# Tuning a nanobody against a glyoxalase-like protein

The target is a glyoxalase-like domain-containing protein from Actinomycetes.

Target sequence: MTDRLEAVHRSRLFGIFIDTPVAQAGSAASFWSAALGVPARPVAGEEQFTALDGAVPGLTVDVQAVDDAPRYHVDIETDDVPAEVARLTALGAEPVSRWLDCHTLRAPGGHLLCVVPVHSDQETFERLARTWP

Starting nanobody: QVKLEESGGGSVQAGGSLRLSCAASGHVSGLIAVGWFRQVPGKEREGVARIYPRFLTTWYADSVRDRFTISQDNAKNTVYLQMNSLKLEDTAIYYCTLDVRNYFGGGEVYNVWGQGTQVTVSS

In silico complex, binder last:
Amino acid sequence: MTDRLEAVHRSRLFGIFIDTPVAQAGSAASFWSAALGVPARPVAGEEQFTALDGAVPGLTVDVQAVDDAPRYHVDIETDDVPAEVARLTALGAEPVSRWLDCHTLRAPGGHLLCVVPVHSDQETFERLARTWP
Amino acid sequence: QVKLEESGGGSVQAGGSLRLSCAASGHVSGLIAVGWFRQVPGKEREGVARIYPRFLTTWYADSVRDRFTISQDNAKNTVYLQMNSLKLEDTAIYYCTLDVRNYFGGGEVYNVWGQGTQVTVSS
């Protein structure tokens, strides 16, 4: 007999980030804008991000200027960060860092990903997220 | 609402060491980086060191590279700045900073600042 309800939570891929060394970030933004057929919009602030609005409907796609080497990284957003970290860990990811609400995991194969709280507006998240279990 | 509290500042002779701490509390949804700026009175603030939790990478200003080390304690939401081989020109107010992206407001980046902690290096 089971008195416990299984936790139900939702998550989705929030964003794909094209991490590019600072010296090449402008030309990379121009390339990806042209390659994907969408405008490149500089994000206000420290000019670290260039948004590729509409590249994938519902998904954030940015060129991000970085200080080191080129890479791609992804963020998964969720309405229950501890539950999503546990789920991904059970699938073989390894927790490697946590700072406040941001959890960095290493997926099988070595790539880093972040589990974050919901960044999207509620309608987008509810429409696109998958429910677990 | 995220709050930053610095500690560990003080006076030290040139060649000495200090370790600054920055404890964070609260919630933040668009974290980019945690780090340190410093300001000498009458001059503009300058970046000292940053850690990027999402990449597990660090950045250092050229003036402190190889003397300062930034690190984090995941269990305490605390970032440290270990400052070795201190020089007179390292005298400044050191501010803990958090870089955040506001995805709901067009994606702009903004900073959260601590109150600052004084570091004084004497000969």

All structures and outcomes here come from computation, and none from experiment.

## 1. P53S + Y103E

Binder Pro53, in CDR2, rests against target Trp99 and hydrogen-bonds through its backbone to target Thr104. Binder Tyr103, in CDR3, contacts target Phe14 and His119. According to the structural model, P53S + Y103E greatly decreases binding. No reliable pose emerges, so neither mutation can be singled out, though both plausibly sacrifice packing. The starting design remains the running best.

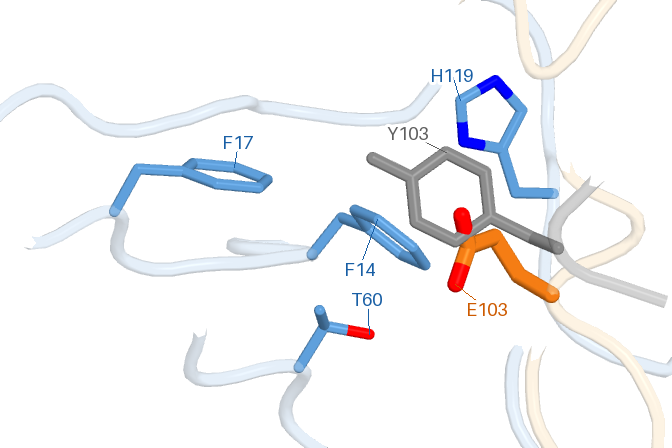
Y103E, with the old side chain gray, the new one orange, and target Phe14, Phe17, Thr60 and His119 blue. These views use one predicted model apiece and draw its polar contacts as dashes; some don't hold up in repeat predictions, and the text doesn't count them.

## 2. G30S + L31W

In CDR1, Gly30 grazes target His119, and Leu31 lies against target Trp99 and Cys102. G30S + L31W appears to impair predicted binding severely. The binder cannot be placed with confidence. Tryptophan may be too bulky here, but its effect is not isolated. Both mutations are dropped.

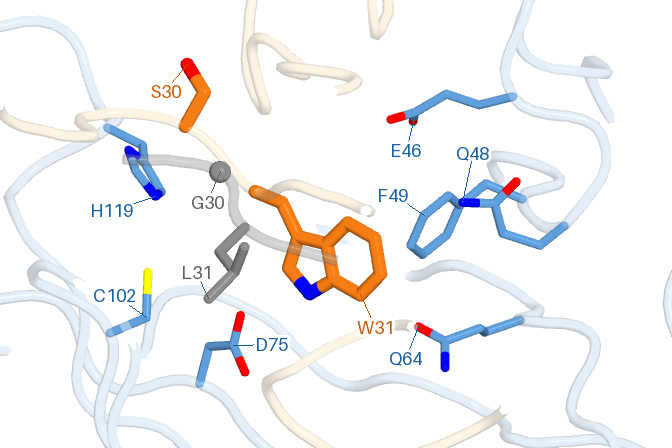
G30S + L31W near target Phe49, Cys102 and His119.

## 3. Y52D + F104V

Tyr52 in CDR2 hydrogen-bonds to target Asp67, while Phe104 in CDR3 leans on target His119. Predicted binding by this variant surpasses that of the running best. Neither new side chain makes much contact, but binder Arg50 gains a salt bridge to target Asp67, while binder Arg54 loses its links to target His73 and Asp75. CDR2 also gains backbone hydrogen bonds to target Ser97, so the benefit may be indirect. Both mutations are carried forward.

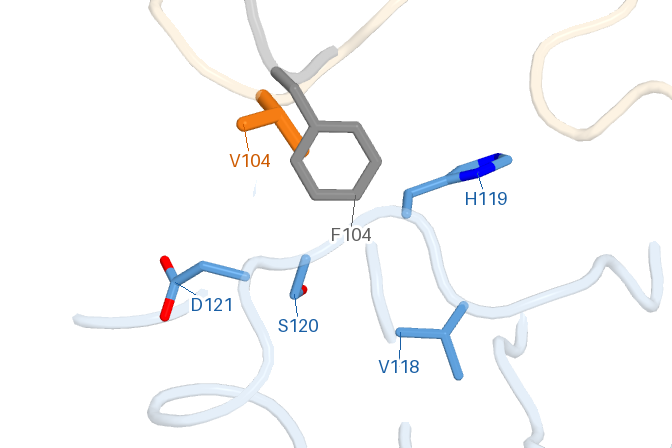
F104V beside target Val118, His119, Ser120 and Asp121.

## 4. R54H

Arg54 in CDR2 touches target Cys114, and its backbone hydrogen-bonds to target Ser97 and Thr104. Adding R54H is expected to weaken binding. Histidine contacts target Cys102 and Cys114, but those hydrogen bonds and binder Arg50's salt bridge disappear. The packing probably cannot repay the polar losses, and arginine stays.

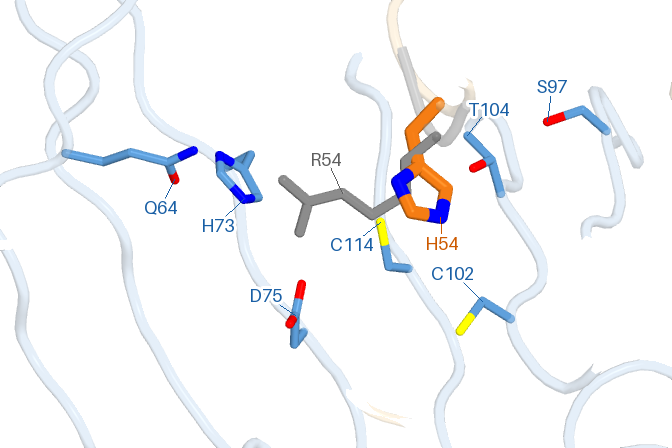
R54H among target Ser97, Cys102, Thr104 and Cys114.

## 5. Y103L

Binder Tyr103, which spans target Phe14 and His119, now changes alone. In the structural model, Y103L sharply decreases binding. Leucine retains only the histidine contact, and binder Arg101 loses its packing against target Val43. A broad aromatic ring seems necessary to reach both partners. Tyrosine is retained.

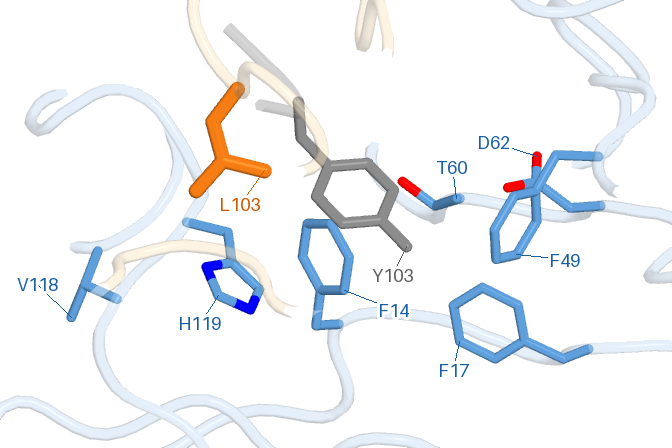
Y103L with target Phe14, Phe17 and His119.

## 6. P53V

Binder Pro53 sits against target Trp99, its backbone now hydrogen-bonded to target Ser97. P53V appears to have essentially no effect on predicted binding. Valine preserves both contacts, while neighboring residues gain some and lose others. Either compact, nonpolar side chain seems to fit, and the running best is unchanged.

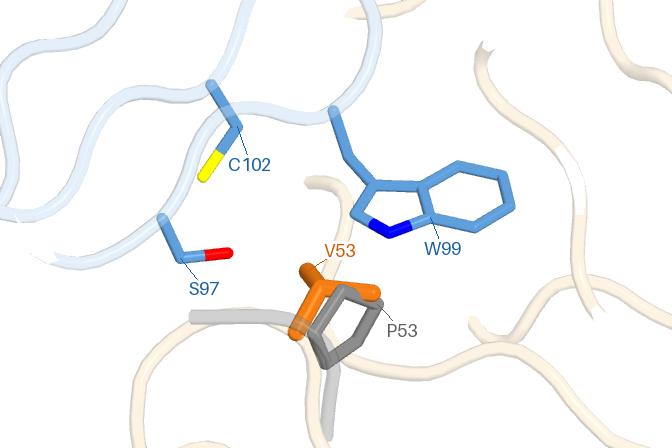
P53V beside target Ser97, Trp99 and Cys102.

## 7. F55T + T58I

In CDR2, Phe55 nestles among target Arg71, His73, Leu112 and Cys114, while Thr58 skims target Asp67. Modelled binding by this variant trails that of the running best. Both new residues make only glancing contacts, and binder Arg50 loses its salt bridge. Threonine is probably too small to replace the ring, although T58I may contribute. Neither is kept.

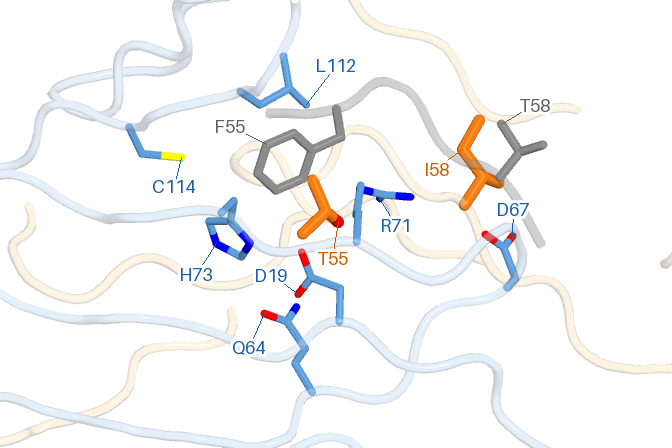
F55T + T58I with target Asp67, Arg71, His73 and Leu112.

## 8. G30R + V104A

Binder Gly30 and Val104 each brush target His119. Adding G30R + V104A is predicted to make binding much weaker. The arginine contacts target His119 and forms a salt bridge with target Asp75, yet binder Ala24 and Leu98 lose their packing against target Leu100 and Trp99, respectively. Accommodating a long side chain may shift the binder, costing more than a new salt bridge provides. The candidate is discarded.

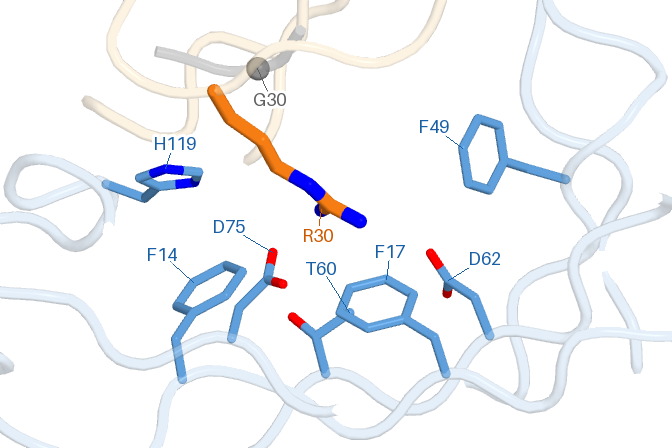
G30R near target Asp62, Asp75 and His119.

## 9. R54S + F55A

Binder Arg54 supplies backbone hydrogen bonds to target Ser97 and Thr104, and binder Phe55 covers the patch around target His73. According to the model, R54S + F55A greatly decreases binding. Serine still touches target Cys114, but alanine offers only a backbone hydrogen bond to target Arg71. Shrinking both side chains likely leaves these target strands poorly covered. The running best stands.

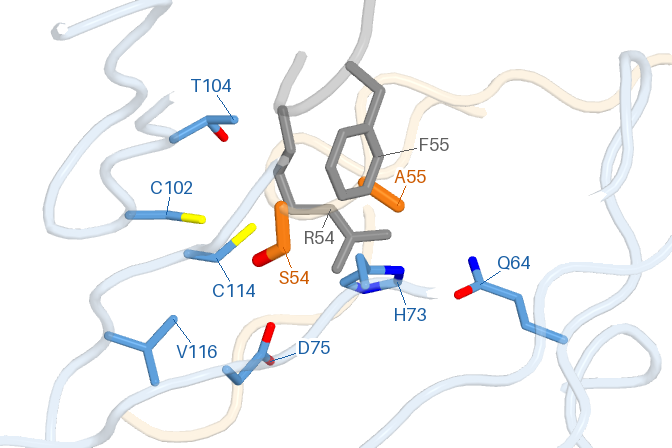
R54S + F55A facing target His73, Thr104 and Cys114.

## 10. L31F + D99N

Binder Leu31 contacts target Trp99, while Asp99 in CDR3 has no stable partner. L31F + D99N appears to leave predicted binding about the same. Phenylalanine also reaches target Cys102, and asparagine grazes target Glu46 and Gln48. Elsewhere, a hydrogen bond gained to target Glu46 may be offset by one lost to target Asp101. Neither mutation is adopted.

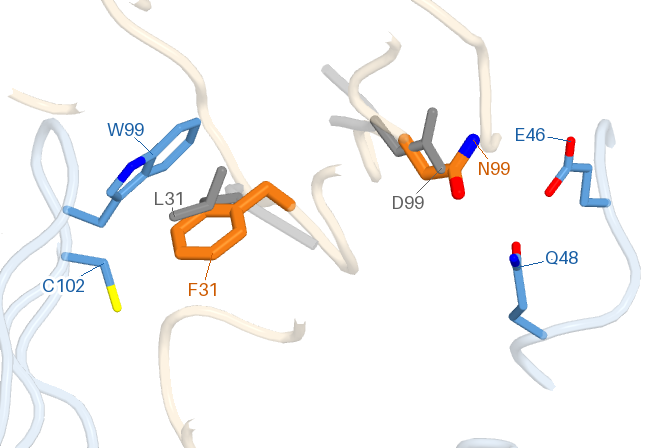
L31F + D99N with target Glu46, Gln48, Trp99 and Cys102.

## 11. S29P + T58R

Ser29 in CDR1 hydrogen-bonds through its backbone to target His119, and binder Thr58 scarcely reaches target Asp67. Computed binding by this variant resembles that of the running best. Proline keeps the backbone bond, and arginine finds no lasting partner despite the nearby acid. Neither side chain seems to matter much here, and the pair is left out.

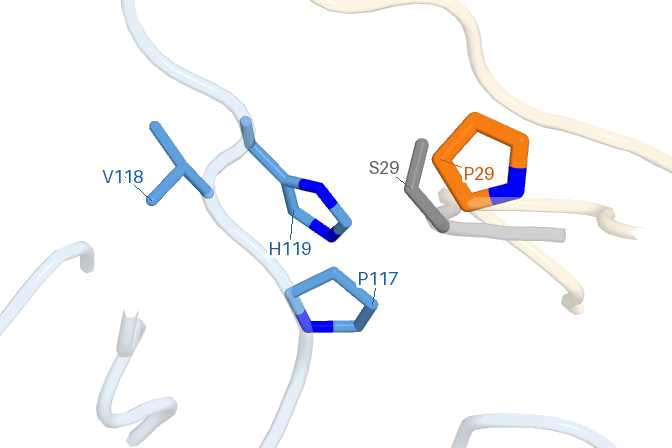
S29P beside target Pro117, Val118 and His119.

## 12. D99Q

Binder Asp99 still lacks a consistent target contact. Adding D99Q is expected to make binding tighter. Glutamine hydrogen-bonds to target Gln48 and removes a negative charge near target Glu46. Asparagine also removes that charge in candidate 10, alongside L31F, without a gain, so glutamine's extra reach probably matters. D99Q joins the running best.

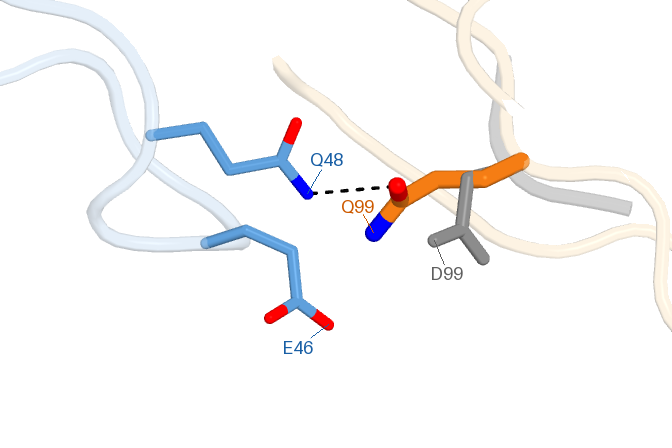
D99Q with target Glu46 and Gln48.

## 13. R101K

Arg101 in CDR3 lies along target Val43 and Phe49 and forms a salt bridge with target Asp62. The structural model indicates that R101K decreases binding. Lysine keeps the same partners, so these contacts do not explain the decline. Losses elsewhere, from binder Gly30 to target His119 and binder Tyr103 to target Thr60, suggest that arginine helps position the loops. Arginine stays.

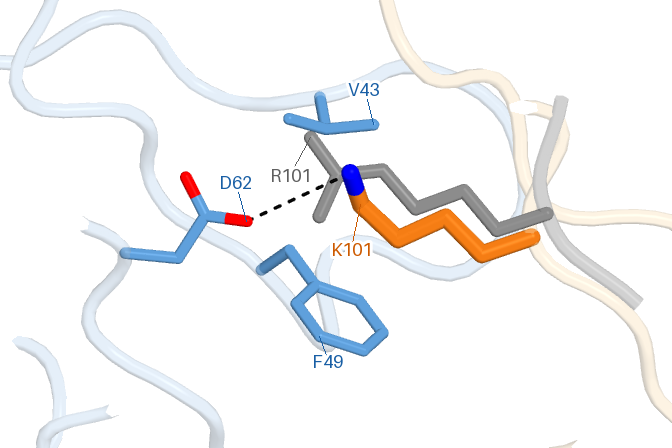
R101K against target Val43, Phe49 and Asp62.

## 14. F55Y

Binder Phe55 now contacts target Arg71, His73, Thr104, Leu112 and Cys114. F55Y appears to impair modelled binding. Tyrosine loses target Arg71 and Thr104, and binder Arg50 switches from target Asp67 to Glu46. The added hydroxyl may displace the ring from a snug site. Phenylalanine is retained.

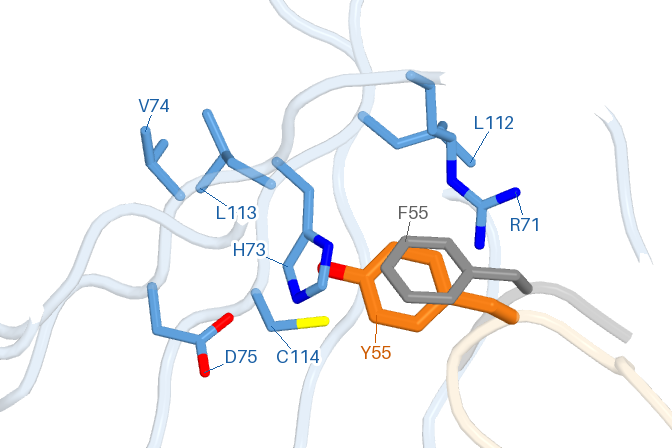
F55Y among target Arg71, His73, Leu112 and Cys114.

## 15. P53V + G107D

Binder Pro53 contacts target Ser97 and Trp99, while Gly107 in CDR3 lightly touches target Val43 and Ala44. Predicted binding by this variant exceeds that of the running best. Valine adds contact with target Cys102. Aspartate packs against target Arg41 and Val43, forming a salt bridge with the arginine. Since P53V alone is neutral on an earlier background, this charge pair is the likelier cause. Both mutations are kept.

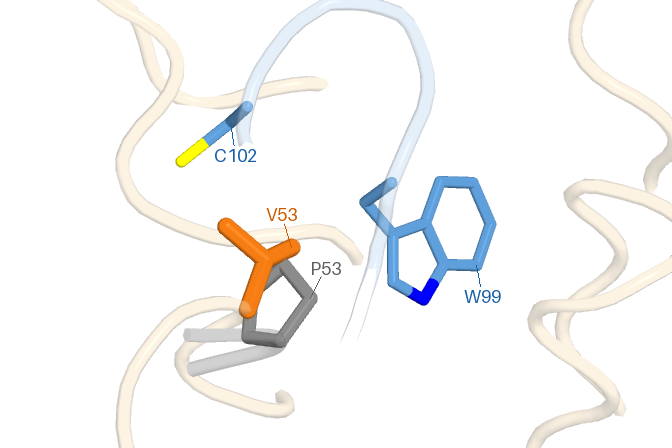
P53V next to target Trp99 and Cys102.

## 16. R50H + R101K

Arg50 in CDR2 and Arg101 in CDR3 form salt bridges with target Asp67 and Asp62, respectively. Adding R50H + R101K is predicted to weaken binding. Histidine makes only a hydrogen bond to target Asp67, while lysine keeps its bridge. R101K is unfavorable alone, so the cost of R50H is uncertain. Neither is carried forward.

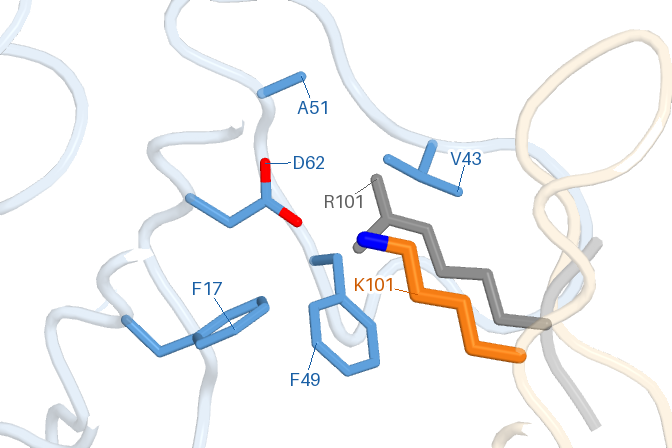
R101K with target Val43, Phe49 and Asp62.

## What this target wants

The best design is candidate 15, carrying Y52D + P53V + D99Q + F104V + G107D. Its interface is modelled with confidence, and its predicted binding is far better than that of the starting design.

Final sequence: QVKLEESGGGSVQAGGSLRLSCAASGHVSGLIAVGWFRQVPGKEREGVARIDVRFLTTWYADSVRDRFTISQDNAKNTVYLQMNSLKLEDTAIYYCTLQVRNYVGGDEVYNVWGQGTQVTVSS

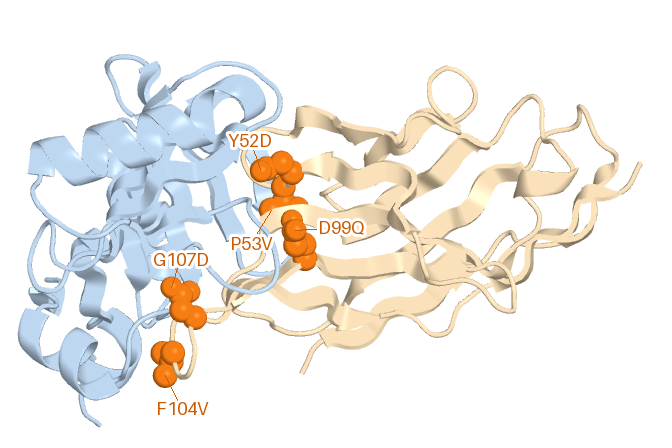
The final complex, with the target pale blue, the binder pale orange and the mutated side chains as orange spheres.

The predictions favor two aromatic anchors on the binder: phenylalanine at 55 against target Arg71, His73 and Leu112, and tyrosine at 103 across target Phe14 and His119. They prefer arginine at binder positions 54 and 101, and probably at 50, opposite target Asp67. Target Trp99 is met by nonpolar binder residues, with leucine or phenylalanine tolerated at 31 and proline or valine at 53.

The most interpretable predicted gains come from giving underused CDR3 positions a polar partner: glutamine at 99 for target Gln48 and, probably, aspartate at 107 for target Arg41. The predictions disfavor shrinking the anchors and, less certainly, crowding CDR1 with arginine at 30 or tryptophan at 31. Even the conservative swaps F55Y and R101K weaken modelled binding, suggesting that these sites need a particular shape as well as the matching chemistry.